Target: Transcription regulator PadR N-terminal domain-containing protein

Target sequence: MIPLARLTPATVDVLRVLLDDGASVWGMLVIKRTGRPAGSVYPILERLEGAGWVASSWEPDTDRSGPRRRLYELTGDGAQAARSAVERFDAAALAKAPKTAKRPTAAAVRLSGAEARA

Starting binder sequence: DREEELERILREIARLYPLADPELRREYERFMKSFRESLYKPSIKILLRMARDFLTYVIEEIAKKAAAQ

The predicted pose of the binder on its target:
């Protein structure tokens, strides 16, 4: 597994979804839960898979119409890395949050300018 | 060929558009915007994953609405 040196707010949001579910999920669920566009979510999932944080597979046999979903889940090492990364991100965001507002993306603005604008 | 498969998937999504309710049509427009903005960077593998999942999502949403009526 390859450590990722810096994580954007978008990547942290994806990691939260993967941690919360505990099971495999498809990219559309991640999009819905994060509010992030497909063009951000799918490259993040690919990067996480390439680094060994995430594994993916096709869903098993299905009675429904349409292509099979691609399901993503954290690997064992990936889950440990994701928990640590989210904790550090939250601690950094809390240290900079002067209000009781939602978790600020401002702490990551310098690292992910495009995401801050969304 | 992967490019032909992608084109087929996008055509099928477009064929389903008239069956979508207004909320799903807004999701379609957001998907297409994001997809077009992605054409210069991700591999065809990523674009296929995006398009396949979205097609499945559209089919399921249309079916859910039909079942709820």
């Amino acid at each position: 597994m390859i450590p990722l040196a810096r994580l954007t707010p978008a990547t942290v949001d994806v990691l939260r979804v993967l941690l919360d579910d505990g099971a495999s999920v498809w990219g559309m669920l991640v999009i819905k839960r994060t509010g992030r566009p497909a063009g951000s979510v799918y490259p993040i999932l690919e990067r996480l898979e390439g680094a060994g944080w995430v594994a993916s597979s096709w869903e098993p046999d299905t009675d429904r119409s349409g292509p099979r979903r691609r399901l993503y889940e954290l690997t064992g090492d990936g889950a440990q890395a994701a928990r640590s990364a989210v904790e550090r991100f939250d601690a950094a965001a809390l240290a900079k949050a002067p209000k009781t507002a939602k978790r600020p993306t401002a702490a990551a603005v310098r690292l992910s300018g495009a995401e801050a604008r969304a | 060929d992967r490019e032909e498969e992608l084109e087929r998937i996008l055509r099928e999504i477009a064929r389903l558009y008239p069956l979508a309710d207004p909320e799903l049509r807004r999701e379609y427009e957001r998907f297409m915007k994001s997809f077009r903005e992605s054409l210069y960077k991700p591999s065809i593998k990523i674009l296929l994953r995006m398009a396949r999942d979205f097609l499945t999502y559209v089919i399921e949403e249309i079916a859910k609405k039909a079942a709820a009526q």

All structures and effects on binding described here are predictions, not measurements, and may be mistaken.

## Variant 1

With the starting design as the reference, what does p.Lys45His + p.Phe54Ile + p.Tyr57Leu do to the binder?

Result: A large predicted loss. In the reference, the binder's Lys45 forms a salt bridge with target Glu46, while its Phe54 and Tyr57 rings cover target Met28. The variant cannot be placed reliably on the target, and no single mutation can be blamed.

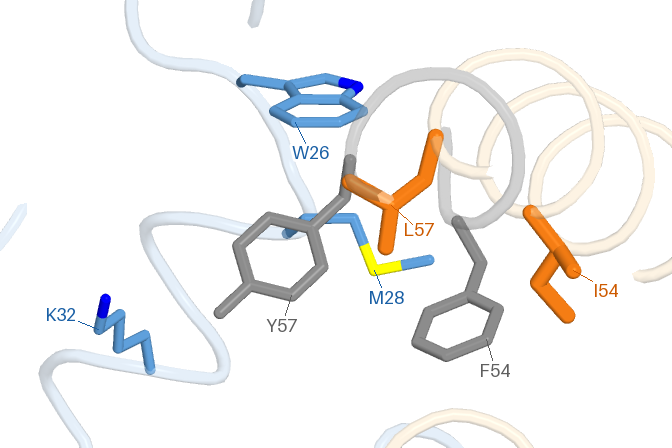
Mutations p.Phe54Ile + p.Tyr57Leu near target Trp26, Met28 and Lys32, with old side chains gray, new ones orange and target residues blue. The close-ups each come from a single predicted structure, whose polar contacts are dashed; the discussion ignores those that don't recur across predictions.

## Variant 2

How does p.Thr56Ile, in the binder's third helix, fare?

Result: The modelled interface deteriorates. Threonine rests on target Trp26 and hydrogen-bonds to the backbone of target Pro67. Isoleucine adds packing on target Pro67 and Arg69 but cannot make that bond, and binder Asp53 loses its bond to the target Arg70 backbone. The extra packing may not repay those losses.

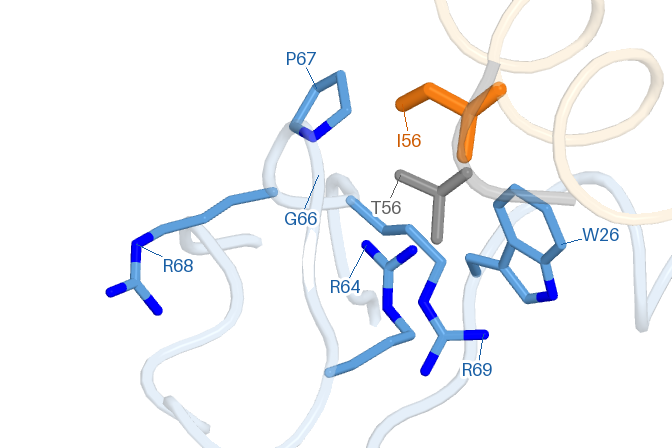
Mutation p.Thr56Ile beside target Trp26, Pro67 and Arg69.

## Variant 3

What follows from shortening an acid in the second helix with p.Glu27Asp?

Result: The prediction is essentially unchanged. Glutamate forms a salt bridge with target Lys32, whereas aspartate finds no lasting partner, so this bridge appears dispensable.

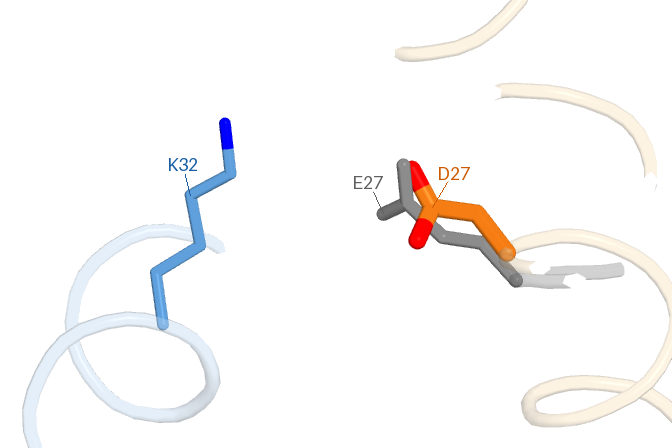
Mutation p.Glu27Asp and target Lys32.

## Variant 4

What is the effect of p.Ser34Phe + p.Arg49Leu + p.Met50Gln?

Result: The modelled interface holds about level. Binder Phe34 trades a hydrogen bond to the target Gly39 backbone for packing on target Pro37 and Gly39. Binder Leu49 gives up polar links to target Glu49 and Tyr72 but reaches target Trp58. Glutamine, like methionine, lies against target Ala38 and Tyr42. Gains and losses may cancel, and the mutations are not kept.

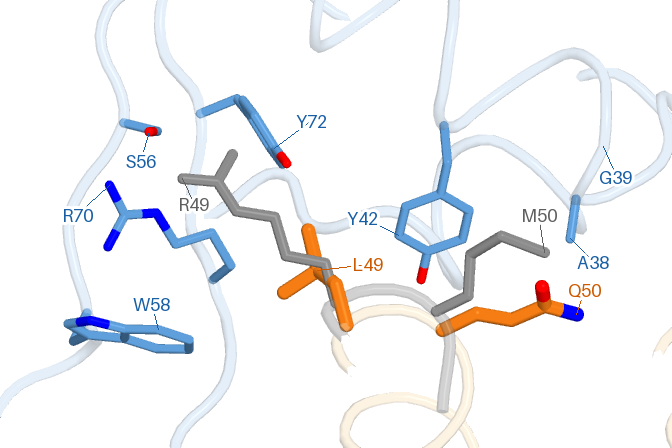
Mutations p.Arg49Leu + p.Met50Gln among target Ala38, Tyr42, Trp58 and Tyr72.

## Variant 5

Where does p.Lys45Arg + p.Thr56Ser + p.Tyr57Arg lead?

Result: The modelled interface deteriorates sharply. Binder Arg45 keeps the bridge to target Glu46, and serine keeps the bond to target Pro67, though it leaves target Trp26. Binder Arg57 loses tyrosine's contacts with target Met28 and Lys32. Thinner cover over this patch is a plausible cause, but the mutations are not separated.

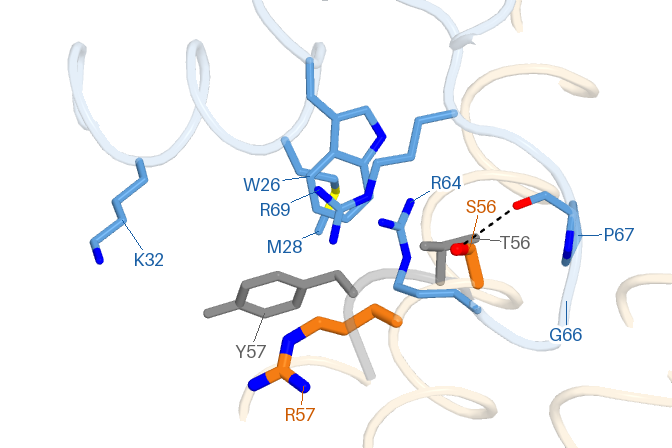
Mutations p.Thr56Ser + p.Tyr57Arg near target Trp26, Met28, Lys32 and Pro67.

## Variant 6

How does the binder respond to p.Ile46Val + p.Asp53Ser + p.Leu55Arg?

Result: With a large predicted loss. In the reference, binder Ile46 touches target Tyr42 and Glu46, binder Leu55 touches target Pro67, and binder Asp53 hydrogen-bonds to the target's Tyr42 and Arg70 backbone. The variant has no dependable binding position, so which change matters most is unclear.

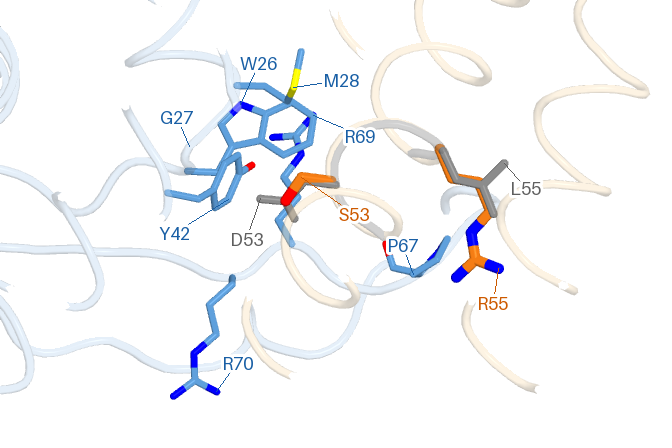
Mutations p.Asp53Ser + p.Leu55Arg overlaid on the reference pose, near target Tyr42, Pro67 and Arg70.

## Variant 7

What happens with p.Arg49Lys + p.Tyr57Gln + p.Ile59Val?

Result: The predicted loss is large, and the binder's placement becomes uncertain. The mutations replace the arginine bonded to target Tyr72, the ring on target Trp26 and Met28, and the isoleucine against target Ser65. Losing binder Tyr57 is a suspect shared with variants 1 and 5.

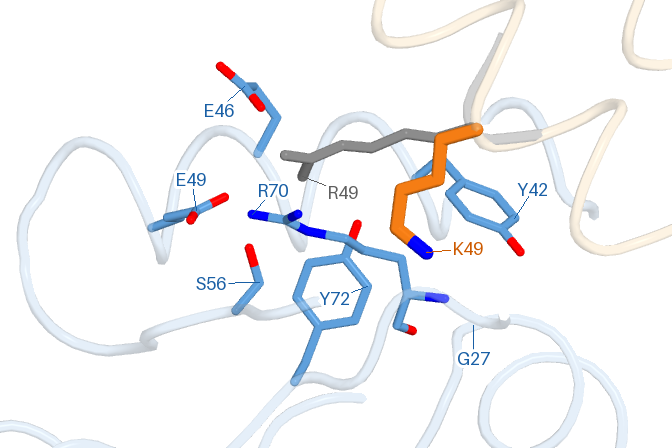
Mutation p.Arg49Lys overlaid on the reference pose, near target Tyr42, Glu49, Arg70 and Tyr72.

## Variant 8

What does p.Tyr57Leu do alone?

Result: A predicted loss. Leucine still meets target Trp26 and Met28 but has no hydroxyl for target Lys32, suggesting that hydrophobic contact only partly replaces tyrosine. The decline is smaller than in variant 1, so the other mutations there probably contribute.

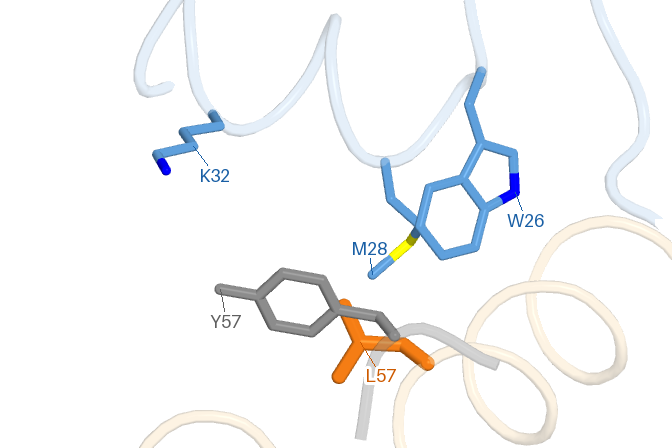
Mutation p.Tyr57Leu beside target Trp26, Met28 and Lys32.

## Variant 9

How does p.Ser38Lys + p.Asp53Tyr + p.Tyr57Asp compare with the reference?

Result: The modelled interface deteriorates severely, with no trustworthy arrangement of the complex. Binder Ser38 only grazes target Gly39, so suspicion falls on the other mutations, which put a bulky ring in place of a small hydrogen-bonding acid and a charge in place of a packed ring.

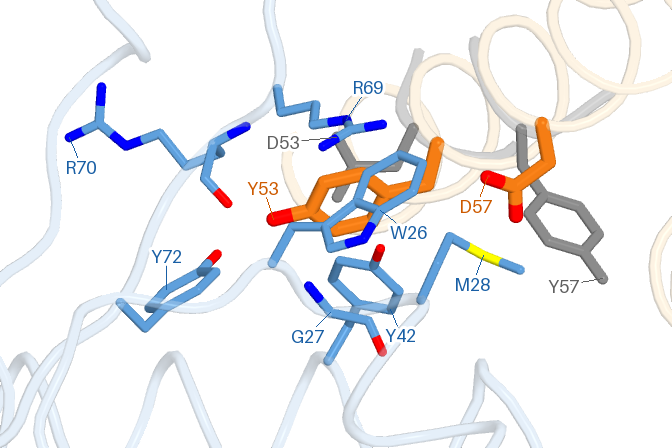
Mutations p.Asp53Tyr + p.Tyr57Asp overlaid on the reference pose, near target Trp26, Met28 and Tyr42.

## Variant 10

What comes of p.Asp53Glu, which keeps the charge and adds a carbon?

Result: A large predicted loss. Glutamate still bonds to the target Arg70 backbone, but hydrogen-bonds to target Trp26 instead of Tyr42. Binder Thr56 also loses its bond to target Pro67. The site seems to demand a particular reach, which charge alone cannot supply.

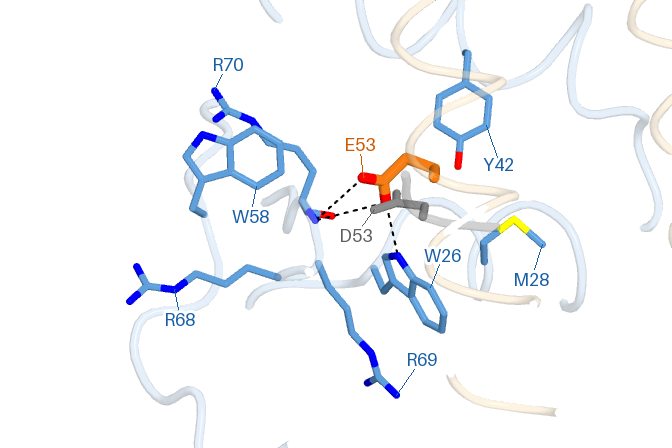
Mutation p.Asp53Glu among target Trp26, Tyr42 and Arg70.

## Variant 11

And p.Asp53Asn, which keeps the size and removes the charge?

Result: Again the modelled interface deteriorates greatly, this time without a reliable pose to inspect. Asparagine turns a hydrogen-bond acceptor into a donor and drops the negative charge near target Arg70. With variant 10, this suggests that both the length and the carboxylate of aspartate matter.

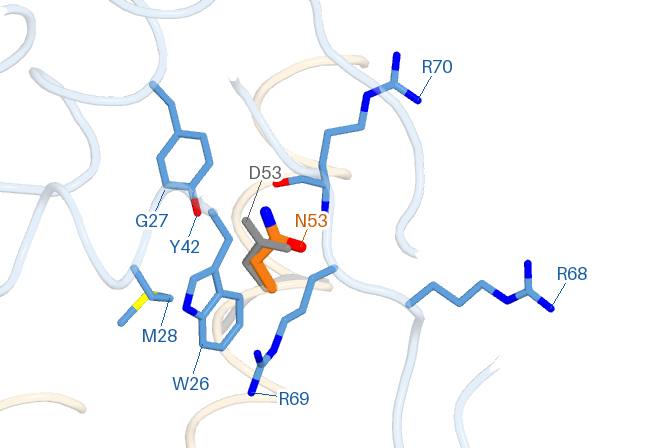
Mutation p.Asp53Asn overlaid on the reference pose, near target Trp26, Tyr42 and Arg70.

## Variant 12

What does p.Met50Thr + p.Thr56Trp + p.Ile59Thr bring?

Result: A steep predicted loss, with the binding position unresolved. Threonine may be too short to replace methionine on target Ala38 and Tyr42, or isoleucine on target Ser65. Tryptophan may also crowd target Trp26 and Pro67.

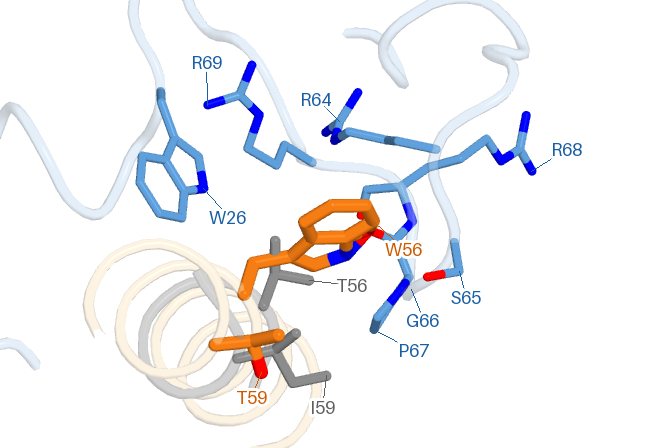
Mutations p.Thr56Trp + p.Ile59Thr near target Trp26, Ser65 and Pro67.

## Variant 13

How does p.Pro42Arg + p.Arg52Glu + p.Ile59Arg fare?

Result: A large predicted gain, and this variant becomes the reference. Binder Arg42, in a loop, reaches target Pro43, where proline had no lasting contact. Binder Glu52 and Arg59 only brush the target, giving up their predecessors' packing on its Pro67 and Ser65. Glutamate might suit the target's arginine-rich loop, but the contacts do not explain so large a gain, and no mutation earns the credit alone.

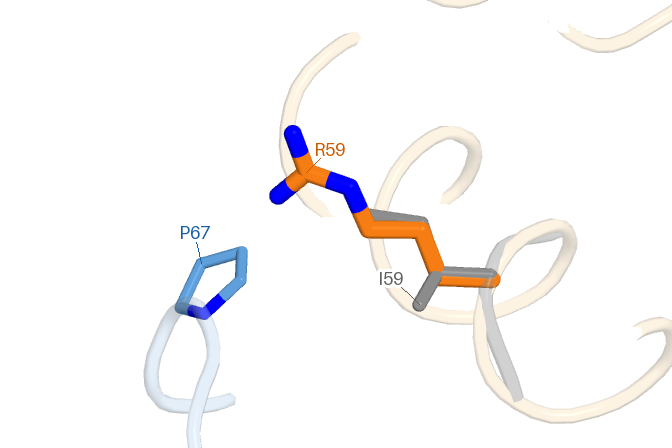
Mutation p.Ile59Arg near target Pro67, with the old binder overlaid on the new pose.

## Variant 14

On this new reference, what does p.Glu37Ile + p.Met50Glu + p.Glu60Arg do?

Result: The modelled interface deteriorates heavily, and no convincing pose emerges. Binder Glu37 has no stable target contact to lose. However, the new glutamate brings a charge to target Ala38, Gly39 and Tyr42, and arginine replaces an acid paired with target Arg64 and Arg69. Either change could be costly.

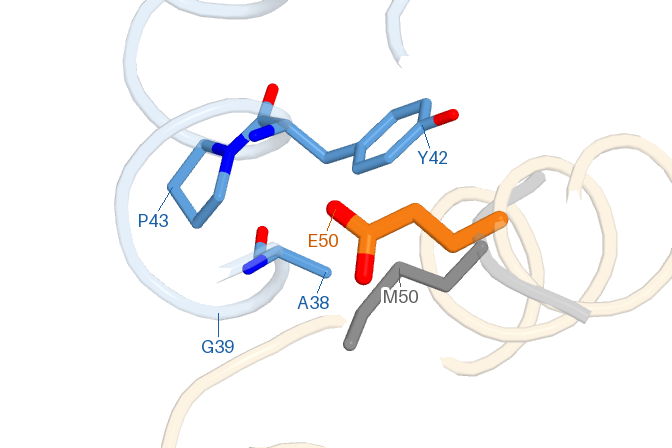
Mutation p.Met50Glu overlaid on the reference pose, near target Ala38, Gly39 and Tyr42.

## Variant 15

What is the effect of p.Glu60Tyr?

Result: Little predicted change, and the reference stays. The salt bridges to target Arg64 and Arg69 give way to a ring lying on that Arg69, while binder Asp53 gains contacts with target Trp26 and Met28. An acid therefore seems optional at binder position 60, at least when other contacts compensate.

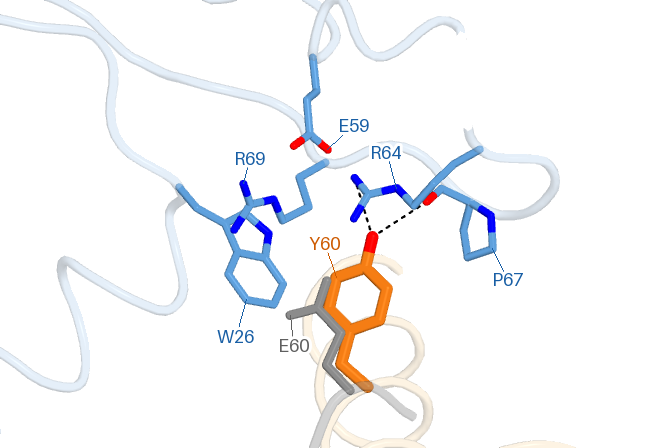
Mutation p.Glu60Tyr beside target Arg64 and Arg69.

## Variant 16

Where does p.Ser38Thr + p.Met50Leu + p.Glu60Gln lead?

Result: To a large predicted loss and an uncertain placement. Variant 15 tolerates losing the acid at binder position 60, which hints at another cause. Branched leucine may fit target Ala38, Gly39 and Tyr42 less well than unbranched methionine or the glutamine of variant 4, though it is not tested alone.

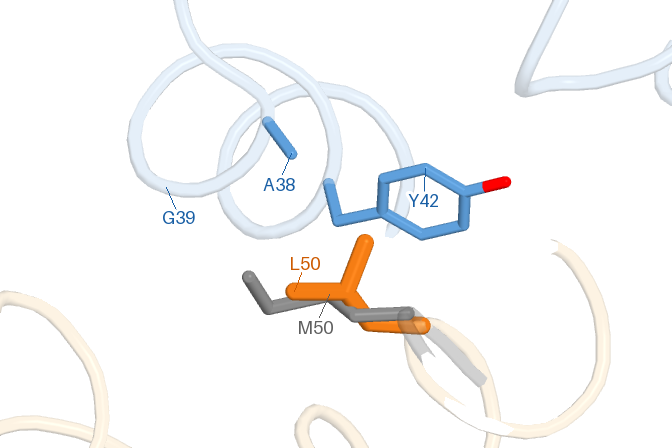
Mutation p.Met50Leu against target Ala38, Gly39 and Tyr42.

## Variant 17

What does p.Thr56Ile do on the current reference?

Result: The modelled interface improves, and the variant becomes the reference. Isoleucine keeps the contact with target Trp26 and extends along target Pro67, Arg68 and Arg69, while binder Glu52 and Leu55 settle onto that proline. Unlike in variant 2, the threonine being replaced has no hydrogen bond to target Pro67, so the added packing probably comes at less cost.

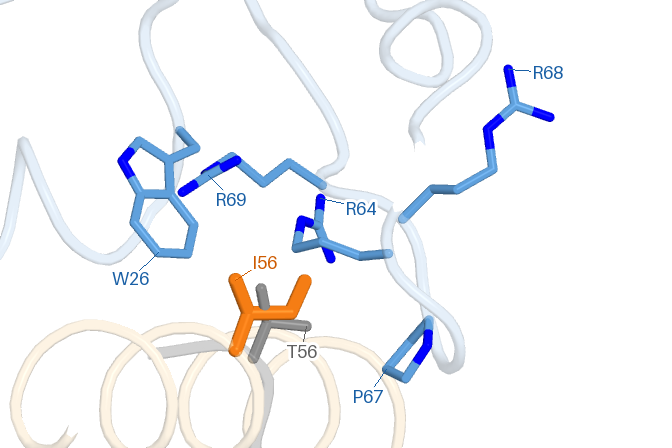
Mutation p.Thr56Ile among target Trp26, Pro67, Arg68 and Arg69.

## Variant 18

What follows from p.Ile46Arg + p.Asp53Asn + p.Phe54Tyr?

Result: The modelled interface deteriorates drastically, leaving no credible pose. Asparagine at binder position 53 is damaging alone in variant 11 and may suffice here. That obscures any effect of replacing the isoleucine on target Pro43 and Glu46, or the phenylalanine on target Met28.

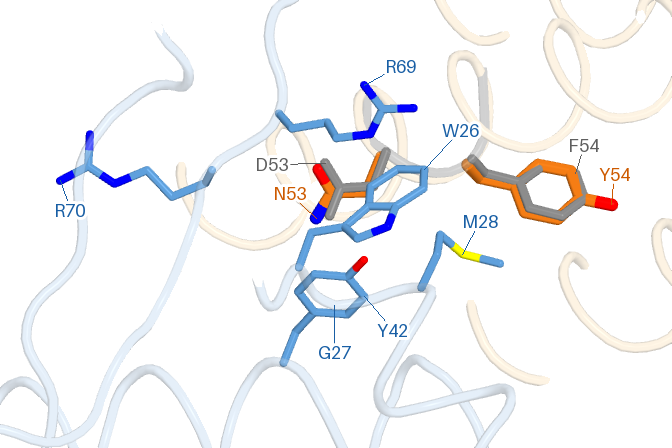
Mutations p.Asp53Asn + p.Phe54Tyr overlaid on the reference pose, near target Trp26, Met28 and Tyr42.

## Variant 19

How does p.Asp1Ser + p.Asp21Ser + p.Arg49Gln compare?

Result: The prediction stays about level, and the mutations are not kept. Binder loop positions 1 and 21 make no persistent target contact before or after. Glutamine still lies on target Tyr42 and Arg70 but loses the bond to target Tyr72, perhaps offset by removing a positive charge beside that arginine.

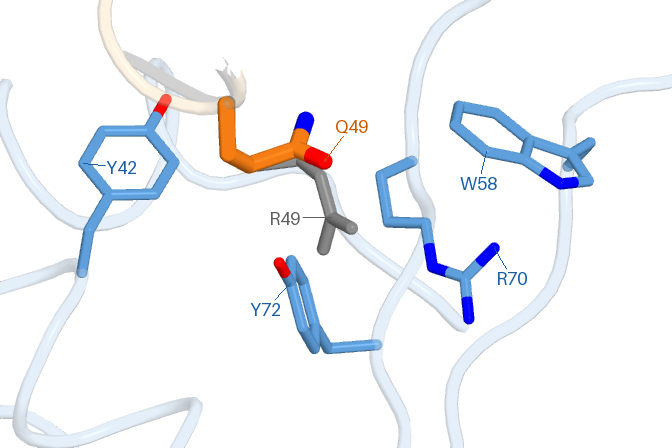
Mutation p.Arg49Gln near target Tyr42, Trp58, Arg70 and Tyr72.

## The final design

The best design is variant 17, which carries p.Pro42Arg + p.Arg52Glu + p.Thr56Ile + p.Ile59Arg. It shows a large predicted gain over the start, and its interface is modelled with confidence.

Final binder sequence: DREEELERILREIARLYPLADPELRREYERFMKSFRESLYKRSIKILLRMAEDFLIYVREEIAKKAAAQ

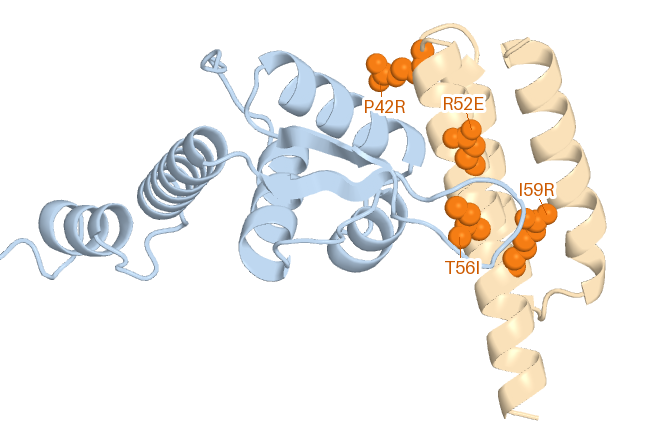
The whole final complex, with the target pale blue, the binder pale orange and side chains that differ from the start as orange spheres.

## What this target wants

The predictions favor an interface carried mainly by the binder's third helix. The clearest requirement is binder Asp53, lying against target Trp26 and hydrogen-bonded to target Tyr42; even glutamate or asparagine brings a large predicted loss. Binder Tyr57 is also favored, offering a ring to target Trp26 and Met28 and a hydrogen bond to target Lys32.

Around these, the predictions favor isoleucine at binder position 56, along the target loop from Pro67 to Arg69, but only in the design that also has binder Arg42, Glu52 and Arg59, which are supported as a set. Less directly, they favor an unbranched, uncharged side chain at binder position 50. Binder Lys45 and Ile46 beside target Glu46, and binder Phe54 on target Met28, are reasonable to keep, though none is tested alone. Binder positions 27, 34, 49 and 60 appear more forgiving.

The predictions argue against replacing binder Asp53 or Tyr57. Judging only from combined mutations, they also argue against a branched or charged residue at binder position 50, a very bulky one at 56 and a positive one at 60.